# A nanobody interface on a bacterial DUF5678 domain-containing protein

The nanobody covered a largely helical surface of its target, a bacterial DUF5678 domain-containing protein. Acidic and basic side chains surrounded a tryptophan on one side of this surface, while a more hydrophobic stretch near the C-terminus formed the other.

Target sequence: MPKFKDYFNQMFKEHQELFFRFKLLNDDYGKDRQKYKAEFDEIGGQVVAIIKEWESKLCGHMEKGENAVFSSKLADKFWEEVRSYFPYIDLVGVQIKTVKL

Starting nanobody: QGQLVESGGGLVQPGGSLRLSCADAGSNISRYIMAWYRQAPGKERELVARIYVVGITEYADFVKGRFTISRDNAKSTLYLQMNSLKPEDTAMYYCARQTGAGSGAYNYWGQGTRVTVSA

In silico complex, binder last:
């Protein structure tokens, strides 16, 4: 199993109750963003903080150059796994200022 | 991962239009937060537009409806349609790919494409 996937699975297991709650909130937020925005941001903020802590552990303290490139590839794969589970996670704490298309 | 390559810049008169493209041969851009930034000489690089993985878009206030960010997932290509161009839009335009959410996320940058708006 790839290292990034092992790390994601371990993170999820250690924070299972919070992540499951956020999975449900992620689904609800997708259906009605205005209704769920406050709770989504509150719980999602905790989830993002945990994910960033585990991303840091996965990638280590990066140096410039080749190690930074390798760690960035691991971070990409880790966040792909995160987004497959939490499709709206990028919107945690984001105020949407869009021109409707 | 592959390299982001911008194209479509050039010289255009005020009020004109340009369409910038950004291709990534090494990855599927639909799985990342993608953005356009710009930097004029002597100024800091600034966000122009961002498109989130789920397709929601965000624009800097100075865009005021003149620019549209979009992507073609089949071609793994990001676009910036720029209309009603002003001399103040003159800058180097950069494509960026953002790995994670929140502050401190990594950006992969392209080399940039130059846009010049002058009479």
């Amino acid at each position: 199993m790839p290292k990034f996937k092992d790390y994601f699975n371990q993170m999820f297991k250690e924070h299972q109750e919070l992540f499951f709650r956020f999975k449900l909130l992620n689904d609800d937020y997708g259906k009605d963003r205005q209704k769920y925005k406050a709770e989504f941001d509150e719980i999602g903020g905790q989830v993002v903080a945990i994910i960033k802590e585990w991303e840091s552990k996965l990638c280590g303290h990066m140096e410039k150059g080749e190690n930074a490139v390798f760690s960035s590839k691991l971070a990409d794969k880790f966040w792909e796994e995160v987004r497959s589970y939490f499709p709206y996670i990028d919107l945690v704490g984001v105020q949407i200022k869009t021109v409707k298309l | 991962q592959g390299q982001l390559v911008e194209s479509g810049g050039g010289l255009v008169q005020p009020g004109g239009s340009l369409r910038l493209s950004c291709a990534d041969a090494g990855s599927n851009i639909s799985r990342y937060i993608m953005a356009w930034y710009r930097q004029a000489p002597g100024k800091e690089r600034e966000l122009v537009a961002r498109i989130y993985v789920v397709g929601i878009t965000e624009y800097a206030d100075f865009v005021k409806g003149r620019f549209t960010i979009s992507r073609d997932n089949a071609k793994s290509t990001l676009y910036l349609q720029m209309n009603s161009l002003k001399p103040e839009d003159t800058a180097m335009y950069y494509c960026a790919r953002q790995t994670g959410a929140g502050s401190g996320a990594y950006n992969y940058w392209g080399q940039g494409t130059r846009v010049t708006v002058s009479a």

All structures and binding outcomes were computational estimates, and none was measured. Residues were numbered sequentially along each chain, without an antibody scheme. Each candidate carried mutations in the nanobody and was compared with the template, the best design up to that point.

## CDR1 and CDR3 against the helical face

The first candidate carried Y32H in CDR1, where the tyrosine had hydrogen-bonded to target Glu80. Predicted affinity was essentially unchanged, and the starting design remained the template. His32 rested against target Asp76 instead, while binder Val54 gained contact with target Pro87 and binder Ile56 lost target Leu91. These exchanges may have roughly cancelled.

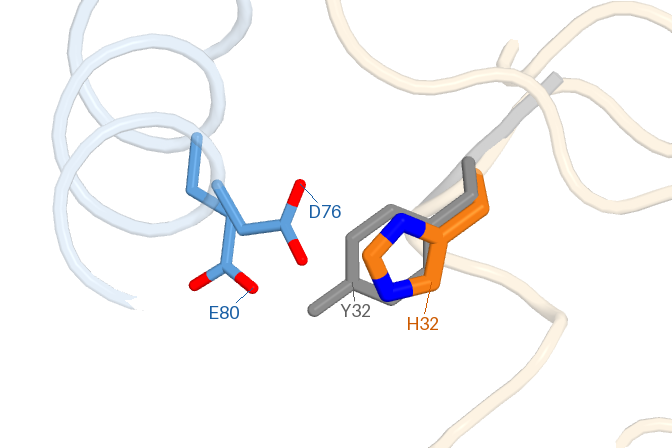
Y32H is shown with the old side chain in gray, the new one in orange, and target Asp76 and Glu80 in blue. In every panel, a dashed line is a polar contact in that particular model; only those that persist from model to model count as bonds in the text.

Y106F and Y108L together removed hydroxyl groups from CDR3. Tyr106 had only grazed target Glu55, whereas Tyr108 had lain against target Ser72 and hydrogen-bonded to it. The candidate matched the template in silico and was not retained. Neither new residue kept a stable target contact, which suggested that these tyrosine contacts contributed little.

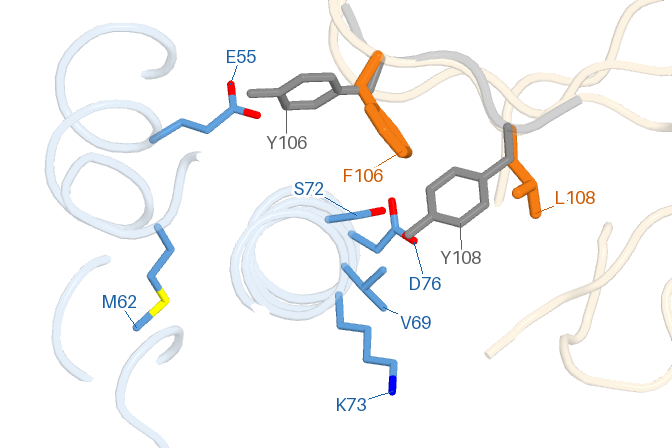
Y106F and Y108L are shown with target Glu55, Met62, Val69, Ser72, Lys73 and Asp76.

I33R placed a long, charged side chain in CDR1, where isoleucine had leaned on target Asp90. The mutation was predicted to impair binding and was discarded. No reliable pose emerged, so contacts could not explain the loss. Although arginine complements aspartate in charge, there may have been too little room for it.

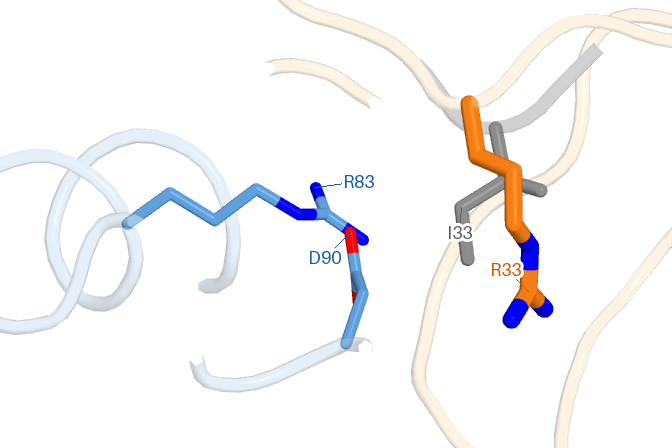
I33R is shown beside target Arg83 and Asp90.

T99R altered a CDR3 threonine that had contacted target Ala75, Asp76 and Trp79, with a hydrogen bond to Asp76 and a backbone hydrogen bond to target Arg83. Predicted affinity rose, and this candidate became the template. Arg99 still lay against Ala75 and Trp79, but now formed a salt bridge with Asp76 and a hydrogen bond to target Ser72. In this setting, the charge pairing probably outweighed the loss of a backbone hydrogen bond between binder Ser103 and target Lys52.

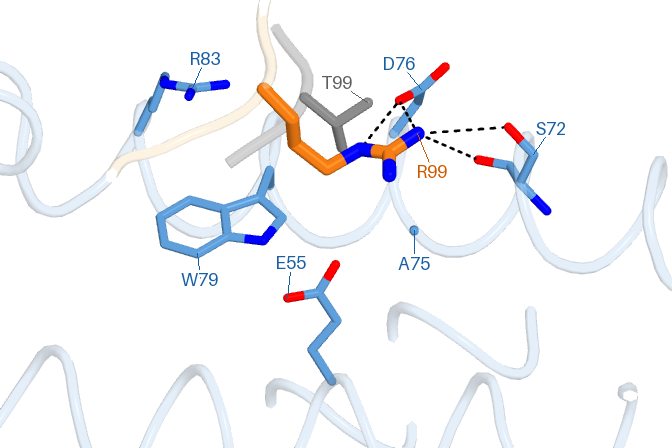
T99R is shown among target Glu55, Ser72, Ala75, Asp76, Trp79 and Arg83.

The next candidate combined R31F with A101L. In the new template, Arg31 only brushed target Glu80 and Arg83, and Ala101 made a backbone hydrogen bond to target Lys52. The pair underperformed in silico and was dropped. Phe31 scarcely reached Arg83, while Leu101 exchanged the hydrogen bond for packing against target Val48, Trp79 and Asp90. Binder Tyr32 gained a hydrogen bond to Glu80, and binder Tyr52 moved from target Val94 to Ile96. Lost charge or added bulk could have been responsible, but neither mutation was isolated.

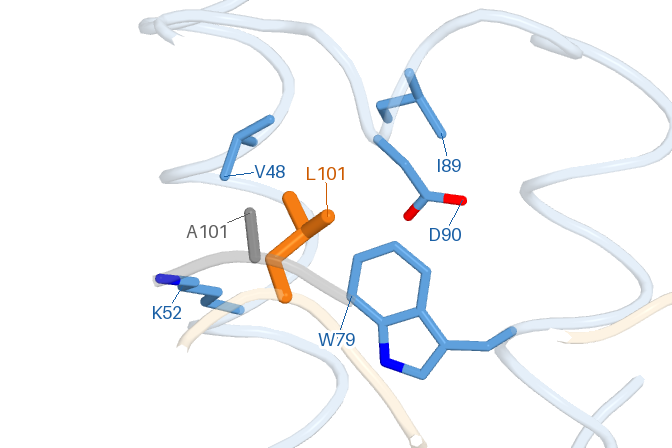
A101L is shown with target Val48, Lys52, Trp79, Ile89 and Asp90.

## CDR2 and its neighbors around the C-terminal stretch

Y52H and G102Q were introduced together. Tyr52 of CDR2 had spanned target Asp90, Leu91 and Val94, while Gly102 of CDR3 had made glancing contact with target Lys52. Predicted affinity fell sharply, and the template was kept. The complex could not be modelled with confidence. The smaller, more polar histidine may have covered this patch poorly, or CDR3 may have needed the flexibility of glycine.

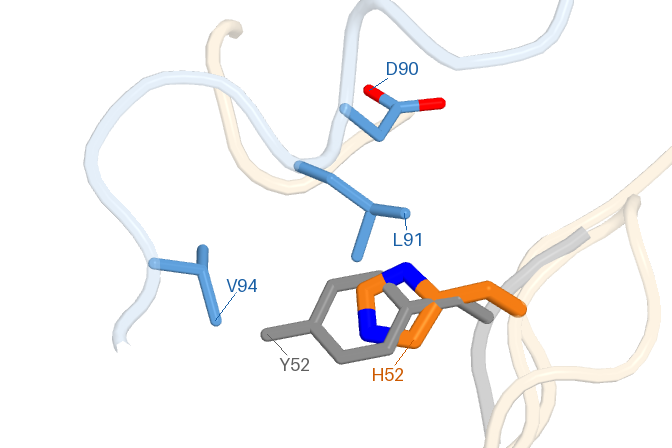
Y52H is shown beside target Asp90, Leu91 and Val94.

G100M added a flexible, nonpolar side chain to CDR3, where glycine had lightly touched target Arg83 and Asp90. It was expected neither to help nor to hurt and was not carried forward. Met100 found no consistent partner, which probably explained the lack of effect. Elsewhere, binder Tyr52 again traded target Val94 for Ile96.

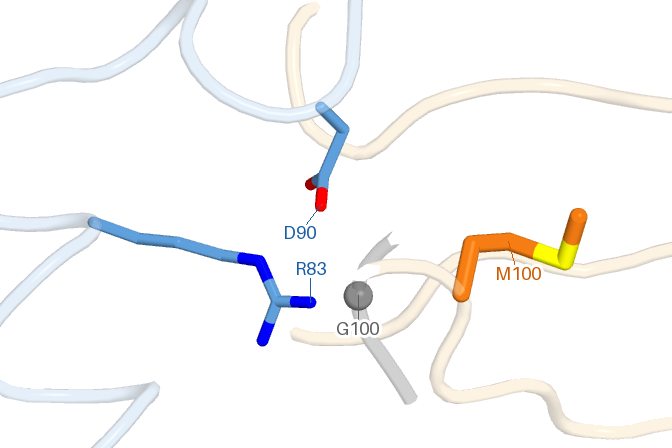
G100M is shown with target Arg83 and Asp90.

V54A and E58D both shortened CDR2 side chains. Val54 had sat against target Pro87 and Tyr88, and Glu58 had just reached target Val94. By the model, this candidate was less likely to bind, and it was set aside. The pose shifted, leaving Ala54 in marginal contact with target Leu91 and Asp58 without a stable partner, although binder Arg97 gained a salt bridge to target Asp76. Loss of the valine's packing was a plausible cause, but a contribution from E58D could not be excluded.

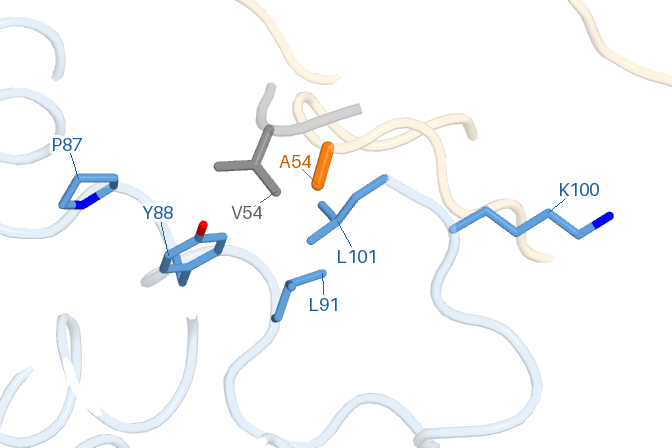
V54A is shown with target Pro87, Tyr88, Leu91, Lys100 and Leu101.

Another candidate paired I33Y with A101E, replacing the isoleucine that touched target Asp90 and the alanine whose backbone bonded to target Lys52. It underperformed greatly in silico and was rejected. Without a dependable pose, the cause remained uncertain. Tyrosine might have crowded position 33, as proposed for arginine, and glutamate might have been repelled by target Glu55 or Asp90.

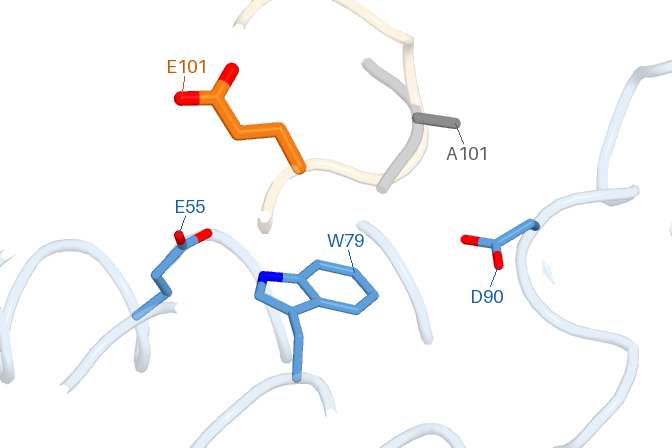
A101E is laid onto the template's pose, with target Glu55, Trp79 and Asp90.

V54N exchanged the valine against target Pro87 and Tyr88 for a polar residue of similar size. This single mutation was predicted to impair binding severely and was not kept. The model gave no trustworthy placement of the nanobody. A likely reason was that an amide is costly to remove from water and a poor substitute for valine against proline and tyrosine rings.

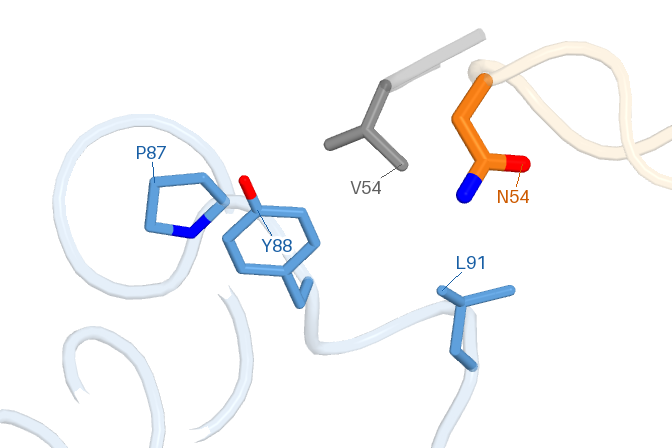
V54N is shown beside target Pro87, Tyr88 and Leu91.

V54S changed the same valine, accompanied by G102N at the glycine that skimmed target Lys52. The candidate was far less likely to bind, by the model, and the template stood. Again, no reliable contacts could be assigned. The result fitted a need for nonpolar bulk at position 54. However, both candidates lacking Gly102 had fared very poorly, so that mutation may also have mattered.

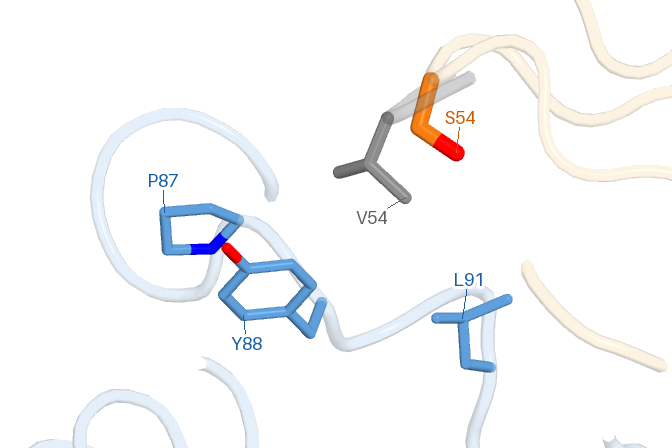
V54S is shown beside target Pro87, Tyr88 and Leu91.

## The acidic residues around target Trp79

R99L removed the arginine that paired with target Asp76, hydrogen-bonded to Ser72 and lay along Ala75 and Trp79. Predicted affinity fell, so Arg99 was retained. Leu99 touched only target Ser72, and binder Tyr52 lost contact with target Val94. The branched, nonpolar side chain apparently reproduced neither the polar bonds nor the packing that arginine and threonine had provided.

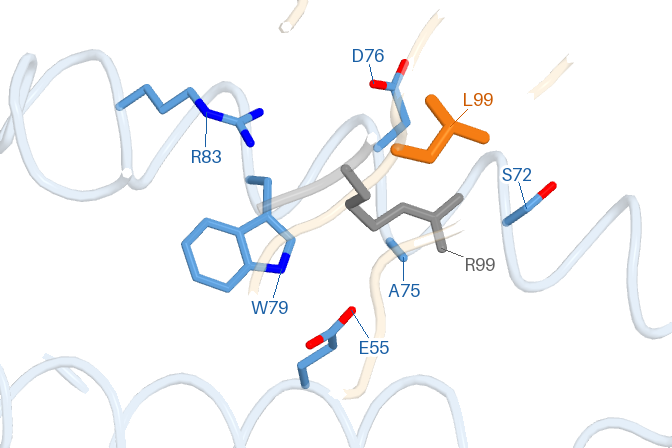
R99L is shown among target Glu55, Ser72, Ala75, Asp76, Trp79 and Arg83.

R31K preserved the positive charge of a CDR1 residue that had made only slight contact with target Glu80 and Arg83. Predicted affinity held steady, and the template was unchanged. Lys31 packed against Glu80, formed a salt bridge with it and made a backbone hydrogen bond to Arg83, while binder Ala101 gained contact with target Asp90. These additions did not explain the neutral result, although exposed salt bridges often yield little net energy.

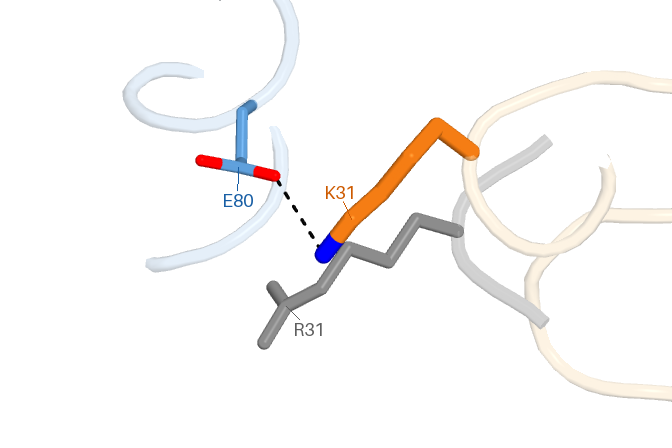
R31K is shown with target Glu80.

I33V and G100R shortened the isoleucine on target Asp90 and replaced the glycine that grazed target Arg83 and Asp90. The pair was predicted to improve binding and became the template. Val33 kept the Asp90 contact, while Arg100 lay against target Trp79 and Glu55, forming a salt bridge with the latter. Binder Arg31 and Tyr32 closed on target Glu80, the tyrosine with a hydrogen bond, whereas binder Tyr52 and Ile56 lost target Val94 and Leu91, respectively. Since methionine at position 100 had been neutral, the new charge pair was a plausible contributor, but its effect could not be separated from that of I33V.

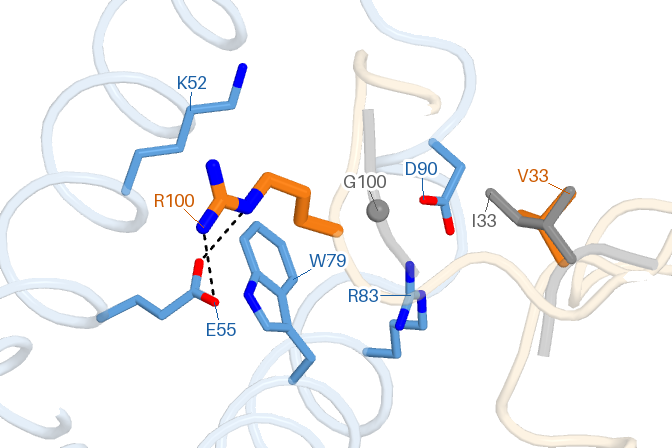
G100R and I33V are shown with target Lys52, Glu55, Trp79, Arg83 and Asp90.

R99S put a small polar residue in place of the arginine that engaged target Ser72, Ala75, Asp76 and Trp79 and, through a backbone hydrogen bond, Arg83. The candidate performed about as well as the template in silico and was not adopted. Ser99 kept only the backbone bond, while binder Ser103 regained its own to target Lys52. With binder Arg100 now on Trp79, the Arg99 side chain may have mattered less. Serine may also have fitted the loop better than leucine, although the two were tested in different templates.

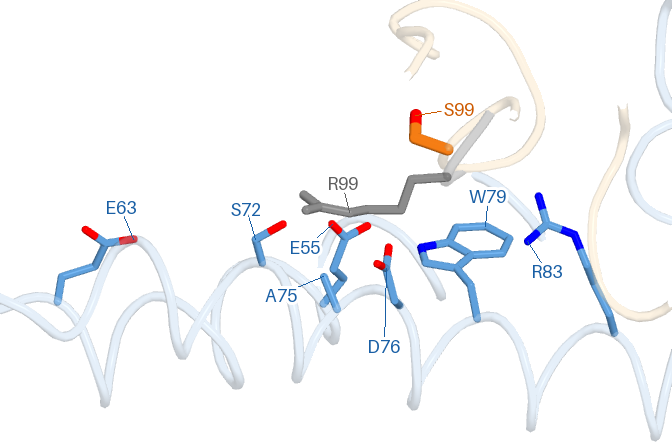
R99S is shown among target Glu55, Glu63, Ser72, Ala75, Asp76, Trp79 and Arg83.

V33P introduced a cyclic residue where valine had rested on target Asp90. It outperformed the template in silico and was carried forward. Pro33 touched the same aspartate, so the contacts did not account for the gain. Proline may have fitted a restricted space or steadied the end of CDR1, consistent with the poor results for candidates bearing arginine or tyrosine there.

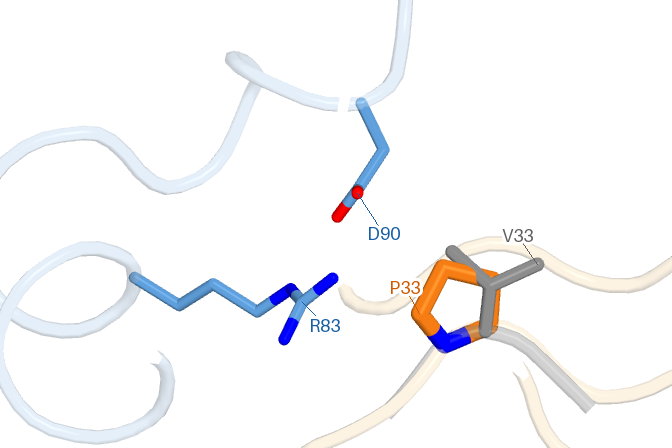
V33P is shown beside target Arg83 and Asp90.

## The interface as a whole

The best design of the series differed from the start by I33P, T99R and G100R. Its predicted affinity was far higher, although its interface was modelled with only moderate confidence.

Best design: QGQLVESGGGLVQPGGSLRLSCADAGSNISRYPMAWYRQAPGKERELVARIYVVGITEYADFVKGRFTISRDNAKSTLYLQMNSLKPEDTAMYYCARQRRAGSGAYNYWGQGTRVTVSA

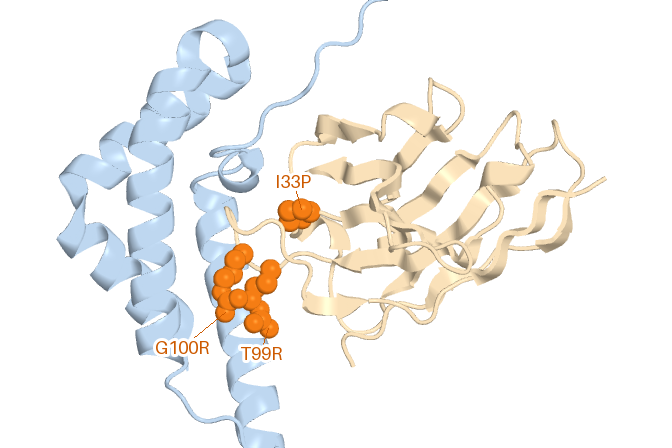
The whole complex is shown with the target in pale blue, the nanobody in pale orange, and the side chains that differ from the start as orange spheres.

On the helical face, the predictions favored CDR3 side chains that could lie along target Trp79 and end in a positive charge. Binder Arg99 and Arg100 did so while pairing with target Asp76 and Glu55, respectively, supported by binder Arg97 on Asp76 and by binder Arg31 and Tyr32 on target Glu80. Serine was tolerated at position 99 in a template containing Arg100, whereas leucine was disfavored in one without it. Lysine at 31, histidine at 32 and the replacement of Tyr106 and Tyr108 made little difference.

Along the C-terminal stretch, the predictions favored a compact, nonpolar residue at binder position 33, preferably proline, against target Asp90, and valine at position 54 against target Pro87 and Tyr88. They argued against large side chains at 33 and polar or very small ones at 54. More tentatively, because the evidence came from paired mutations, they favored keeping binder Tyr52 over target Asp90 and Leu91, and avoiding added bulk or negative charge in place of binder Ala101 and Gly102.